User: The target is coenzyme PQQ synthesis protein D (PqqD) from Fictibacillus.

Target sequence: MSKRQKKNLLTLKPTLKKGYYKEVRQDGAPYLMVPRNNWLEKLSIRLLKQPRYYPVKLDDLGGFVVDHLTGNETVAEIATHIENEFHEAAKPTLPRLAKFIEILEVNDWITFKEEG

Starting nanobody, numbered sequentially: ELQLVESGGGLVQAGGSLTVSCAASGFTFSGYVMGWSRQAPGKERELVAYINIGGRTNYEDTVKGRFTISRDNAKNTLYLQMNSLKPEDTAMYYCARRSIFMGEGDYWGQGTQVTVSG

Modelled complex:
């Protein structure tokens, strides 16, 4: 990400794509549940009996952020929520959040709401 | 234990091509977003390219169309093919592993020097 792209990131409103959700599993940790959506993955569900979702383990900070990926809050607003909840444990907040959002974007798990 | 070892750097003429490689060990390579960063003399380290676990790629605007990132999960190796090289591409190139855990930093290798003359 360039410096210009990082400045623009703060004003974007990230949202989980349809069908993605967070689940706290039996180990007590938060997971992002990633659906198998493409044609090859749908075929693998039918023919190879693959599960409809695969879990991606998160840390507590990541799990907290996922709860705010609703399209209603900017990245800057989410950063404020992180600091209020985790205080010193969250720092440096903006670099960590920006990296997390970038990883989700590169994996095609989120989109950005352009209105509202 | 966890290691990222870059290789393939060198001196190349402007307009030329070069491939750099990163050998990964000590972790499940196929489970991570991998990338390349670079640092030119007197400048901050900048991201160059990323490739996700499914093979989707993303590039910094200044290298789009000239550089290609790829991964070979069977060999635990990350590649960066660099074409149409310019003197401005001269930098130390670092392999990076990105953790989805927000409390963890990225892990980088020692880097490989790419120098573009002319």
């Amino acid at each position: 990400m360039s410096k210009r792209q990082k400045k623009n990131l703060l004003t974007l409103k990230p949202t989980l794509k349809k069908g993605y959700y967070k689940e706290v599993r039996q180990d007590g940790a938060p997971y992002l549940m990633v659906p198998r959506n493409n044609w090859l993955e749908k075929l693998s569900i039918r023919l190879l009996k693959q599960p409809r979702y695969y879990p991606v383990k998160l840390d507590d900070l990541g799990g907290f952020v996922v709860d705010h990926l609703t399209g209603n809050e900017t990245v800057a607003e989410i950063a404020t929520h992180i600091e209020n909840e985790f205080h010193e444990a969250a720092k440096p907040t903006l670099p960590r959040l920006a990296k997390f959002i970038e990883i989700l974007e590169v994996n095609d798990w989120i989109t950005f709401k352009e209105e509202g | 234990e966890l290691q990222l070892v870059e290789s393939g750097g060198g001196l190349v003429q402007a307009g030329g091509s070069l491939t750099v490689s990163c050998a990964a060990s000590g972790f499940t390579f196929s489970g991570y977003v991998m990338g390349w960063s670079r640092q030119a003399p007197g400048k901050e380290r900048e991201l160059v390219a990323y490739i996700n676990i499914g093979g989707r790629t993303n590039y910094e605007d200044t290298v789009k169309g000239r550089f290609t990132i790829s991964r070979d999960n069977a060999k635990n190796t990350l590649y960066l093919q660099m074409n149409s090289l310019k003197p401005e591409d001269t930098a130390m190139y670092y392999c990076a592993r990105r953790s989805i855990f927000m409390g963890e930093g990225d892990y980088w290798g020692q880097g490989t020097q790419v120098t573009v003359s002319g």

All structures are computed, and each change in binding reflects a model's assessment of the interface, not a measurement.

What does the binder replacement F101S in CDR3 do?

Reply: The predicted effect is strongly negative. F101 rests against the target's K57, L58 and D59, and with serine the model finds no reliable binding pose. The small side chain probably cannot cover that surface.

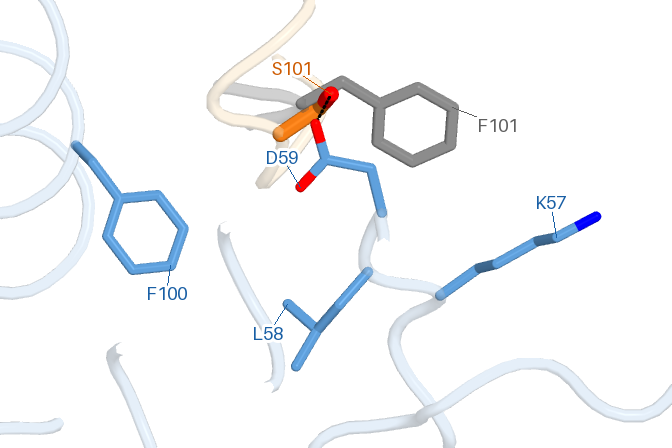
F101S beside target K57, L58 and D59, with the old side chain gray, the new one orange and target residues blue. Dashes in these pictures mark polar contacts in a single prediction; some don't hold up in repeat predictions, and the text doesn't count them.

User: What about G103W/D106W in the same loop?

Reply: This is a much poorer predicted binder. In the reference, still the starting design, G103 hydrogen-bonds through its backbone to target D59, and D106 forms a salt bridge with target K99. The variant cannot be placed confidently, and neither tryptophan can be singled out.

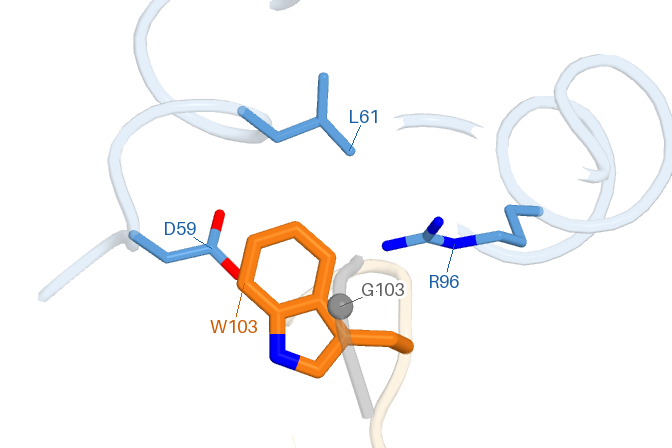
G103W near target D59, L61 and R96.

User: And R98F, also in CDR3?

Reply: The modelled interaction gets far weaker. R98 lies against target K99 and I103 and pairs with E102. Phenylalanine cannot supply that salt bridge, which may explain why no clear pose emerges.

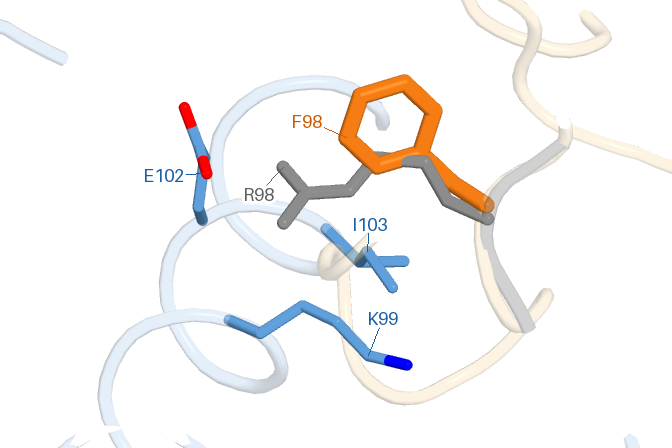
R98F overlaid on the reference pose, with target K99, E102 and I103.

User: How does Y50H/M102Y fare?

Reply: It underperforms badly in silico. Y50 in CDR2 only grazes target E102, whereas M102 in CDR3 nestles among target L61, G62, V65, R96, L97 and F100. Tyrosine may crowd that pocket, but the pose is uncertain and both replacements could contribute.

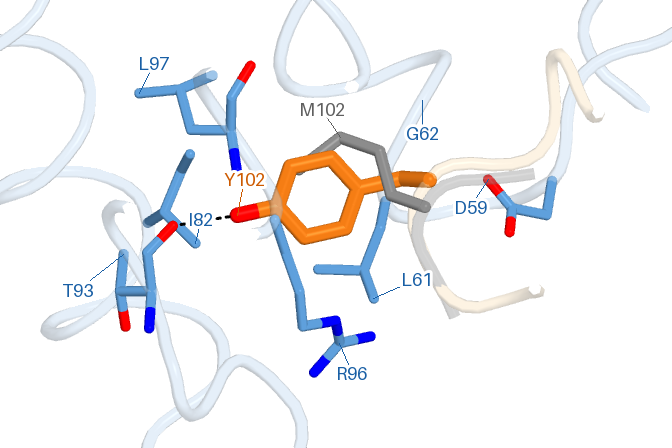
M102Y among target L61, G62, R96 and L97.

User: What happens with R98Y?

Reply: The predicted effect is sharply negative, with no dependable pose. Tyrosine's hydroxyl apparently cannot stand in for arginine's positive charge opposite target E102.

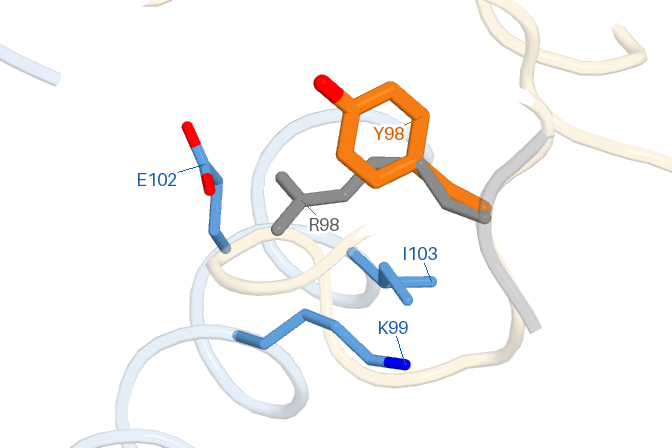
R98Y superimposed on the reference pose, beside target K99, E102 and I103.

User: The next step is G103R/D106T.

Reply: It is a far poorer predicted binder, and its contacts are unresolved. Threonine removes the charge that pairs with target K99, while arginine adds bulk and positive charge where glycine meets target D59. Either could matter.

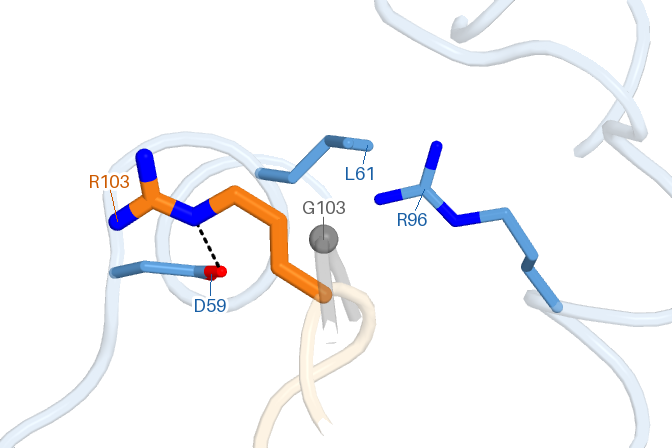
G103R with target D59, L61 and R96.

User: What does D106K do alone?

Reply: The modelled interaction becomes much weaker, leaving no credible pose. An acid paired with target K99 becomes a base, so repulsion plausibly replaces attraction.

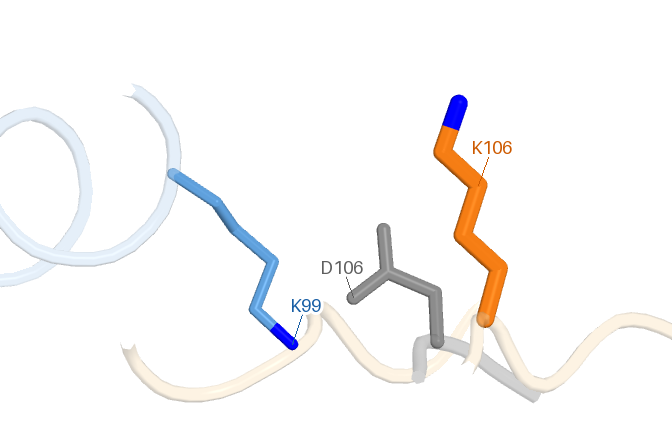
D106K laid onto the reference pose, next to target K99.

User: And S99G/I100L in CDR3?

Reply: The pair underperforms by a wide margin in silico. The S99 backbone bonds to target K99, and I100 fits against target L58, F100 and I103. Glycine might loosen the loop, or leucine fit less well, but there is no trustworthy pose to judge from.

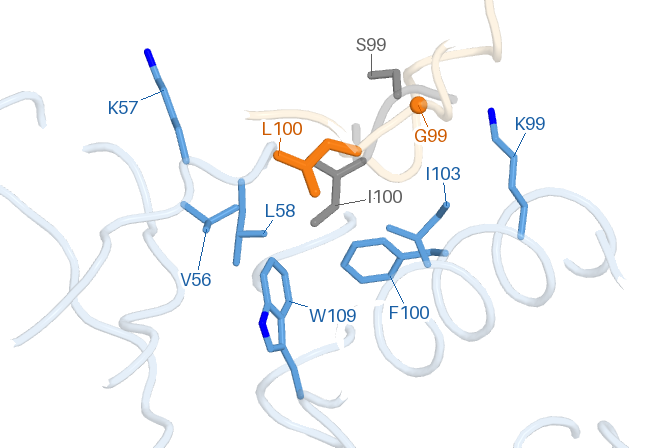
S99G/I100L near target L58, K99, F100 and I103.

User: What does G103Y do?

Reply: The predicted effect is positive, and this variant becomes the reference. Y103 keeps the backbone hydrogen bond to target D59, lies along D59, D60 and L61, and hydrogen-bonds to D60. That added contact probably outweighs the loss of binder M102's backbone bond to target R96. It also shows that this position can accept a large side chain.

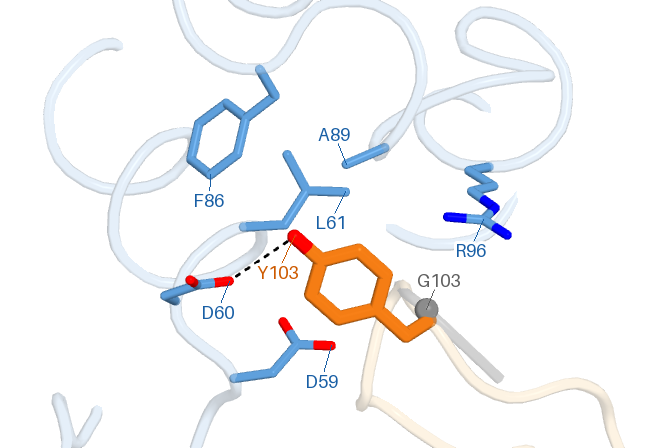
G103Y beside target D59, D60 and L61.

User: From there, how about S99E/I100S?

Reply: The modelled interaction gets much weaker, with no settled pose. Serine gives up the hydrophobic bulk that I100 sets against target V56, L58, F100 and I103. That is a plausible cause, though glutamate could also disturb the backbone bond to target K99.

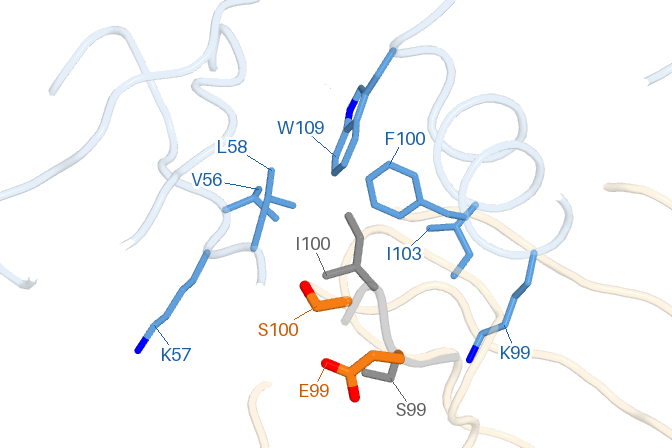
S99E/I100S overlaid on the reference pose, with target V56, L58, K99, F100 and I103.

User: And M102F?

Reply: It is a much poorer predicted binder and cannot be positioned reliably. Flexible methionine presumably adapts to the pocket around target L61, V65 and L97 in a way that a rigid ring cannot.

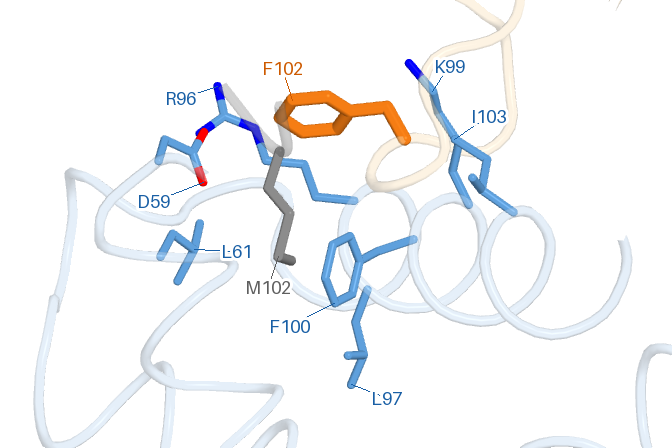
M102F laid onto the reference pose, among target L61, R96, L97 and F100.

User: What comes of Y50V/R56K in CDR2?

Reply: It outperforms the reference in silico, and both replacements carry forward. V50 keeps contact with target V106 but gives up tyrosine's hydrogen bond and packing with E102. K56 preserves the salt bridge to target D108. Elsewhere, binder N58 reaches target V106, and the backbones of binder M102 and Y103 bond to target R96. The pair may let the nanobody seat better.

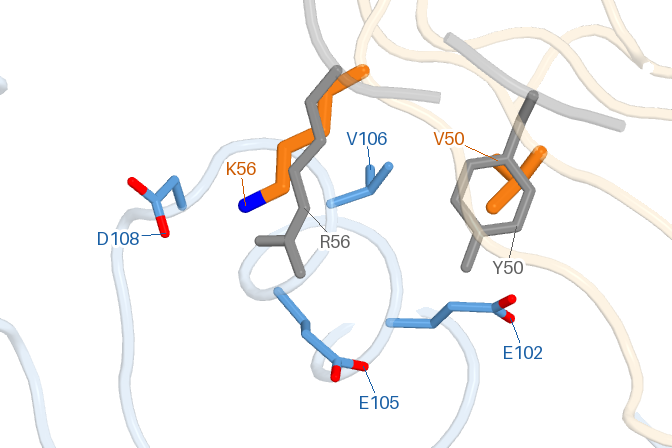
Y50V/R56K with target E102, V106 and D108.

User: How does M102I compare?

Reply: Its predicted effect is strongly negative, and the pose is uncertain. Isoleucine is hydrophobic too, but shorter and branched near the backbone, so methionine's pocket seems to select for shape.

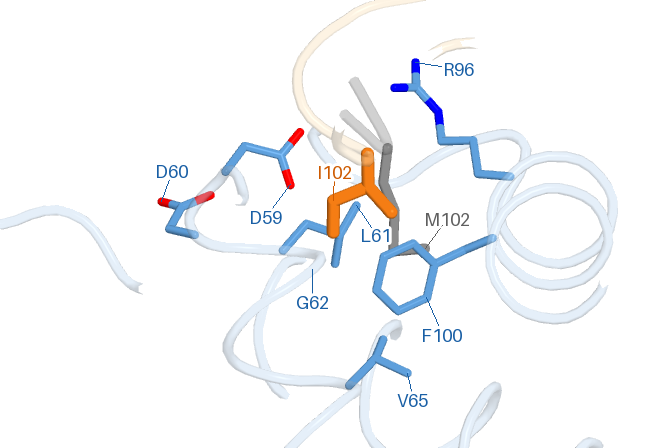
M102I superimposed on the reference pose, near target L61, G62, V65 and F100.

User: What about V33Y/R98Y?

Reply: It underperforms heavily in silico, without a reliable pose. V33 in CDR1 touches target V106, and R98 pairs with target E102. R98Y was already damaging alone, so this step says little about V33Y.

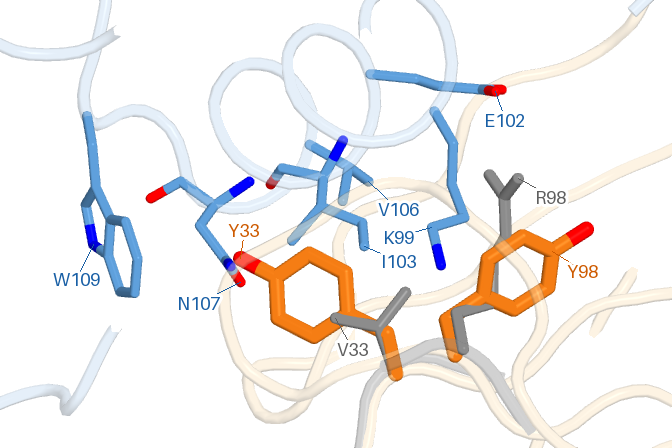
V33Y/R98Y overlaid on the reference pose, with target E102, I103 and V106.

User: And M102F on the current reference?

Reply: Again the modelled interaction is far weaker, with no convincing pose. The CDR2 replacements apparently do nothing to make methionine's pocket accept a ring.

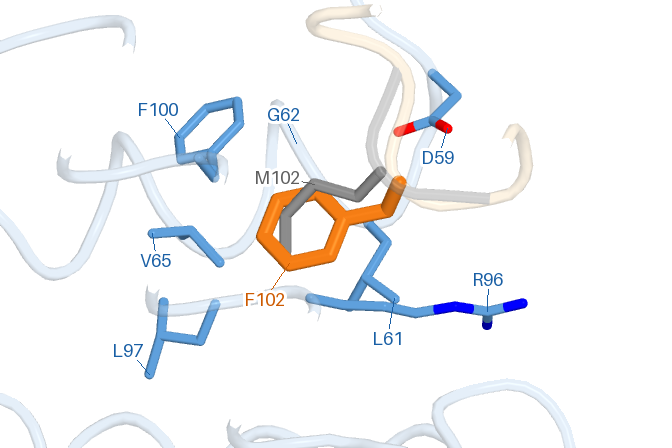
M102F among target L61, V65, L97 and F100.

User: What does I100V/F101S give?

Reply: A poorer predicted binder. V100 still reaches target V56 but loses L58, F100 and I103, while S101 trades the ring's packing for a hydrogen bond to target D59. Binder V33 also loses contact with target V106, R98 with target K99, and the Y103 backbone with target D59. The new bond seems too little to repay the lost packing.

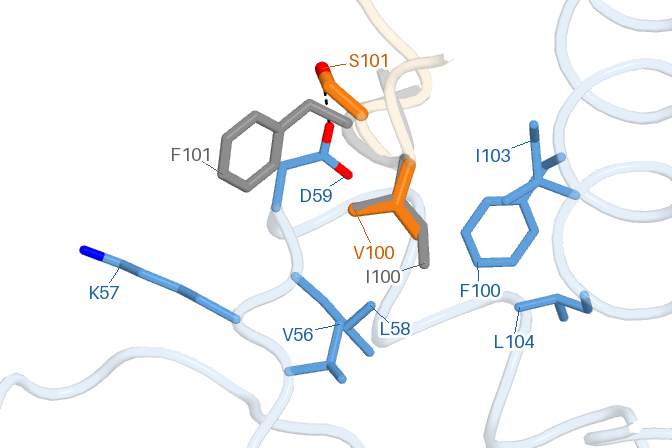
I100V/F101S beside target V56, L58, D59, F100 and I103.

User: How about R98L?

Reply: The predicted effect is large and negative, with no clear placement. Leucine could offer packing against target I103, but like the aromatic replacements it lacks a charge for target E102, the likely shared problem.

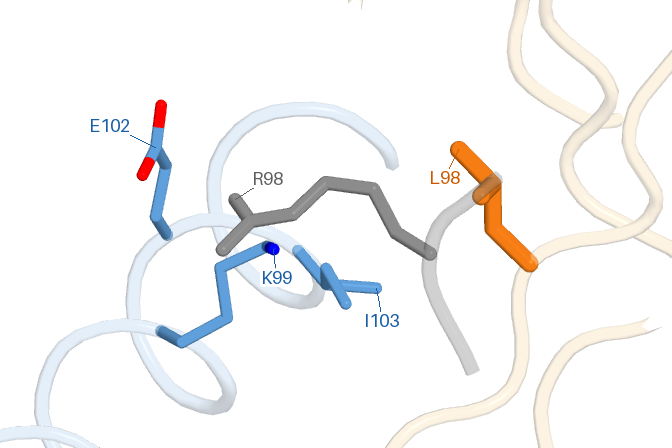
R98L near target K99, E102 and I103.

User: And V50I/I53L in CDR2?

Reply: This is a far better predicted binder and becomes the reference. I50 spans target E102, I103 and V106, where valine reached only V106. I53 just brushes target Y54, and L53 has no consistent contact, so I50 looks the likelier contributor, though it is not isolated. Binder V33 shifts from target V106 to I103, and framework E44 gains contact with target M1 and S2. The gain comes despite binder K56 and D106 losing their salt bridges to target D108 and K99.

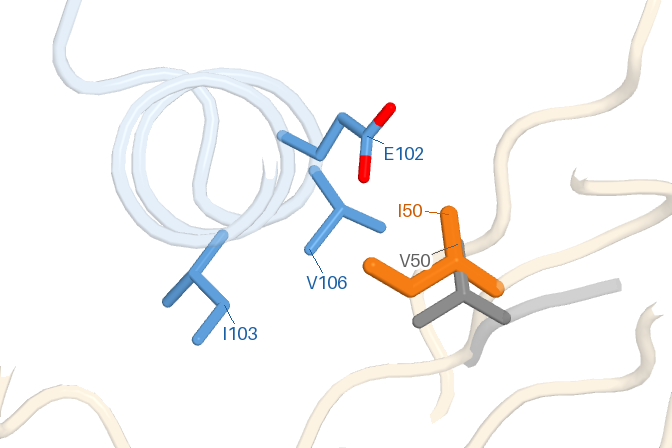
V50I with target E102, I103 and V106.

User: Which design ranks highest overall?

Reply: The one carrying Y50I/I53L/R56K/G103Y, a far better predicted binder than the start, with a confidently modelled interface.

Its sequence: ELQLVESGGGLVQAGGSLTVSCAASGFTFSGYVMGWSRQAPGKERELVAIINLGGKTNYEDTVKGRFTISRDNAKNTLYLQMNSLKPEDTAMYYCARRSIFMYEGDYWGQGTQVTVSG

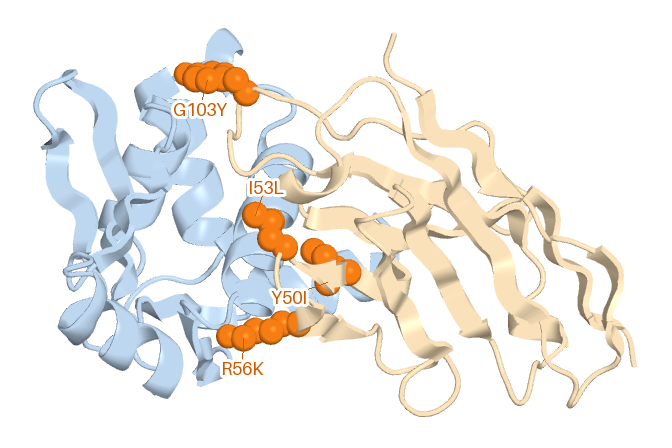
The final complex, with the target pale blue, the binder pale orange and side chains that differ from the start as orange spheres.

User: What does this target want from a binder?

Reply: The predictions favor an interface carried by CDR3. That means positively charged R98 opposite target E102, hydrophobic I100 against target L58, F100 and I103, and aromatic F101 over target K57 to D59. Flexible M102 fills the pocket around target V65 and L97, and Y103 adds packing and a hydrogen bond at target D60. The loop's backbone bonds to target D59, R96 and K99. In CDR2, paired replacements point to an aliphatic side chain at position 50, preferably isoleucine, against the target helix bearing E102, I103 and V106.

On the binder, the predictions disfavor uncharged hydrophobic residues at 98, rings or branching at 102, and smaller side chains across 100 and 101. Lysine at 106 is also best avoided, although the salt bridge there appears dispensable.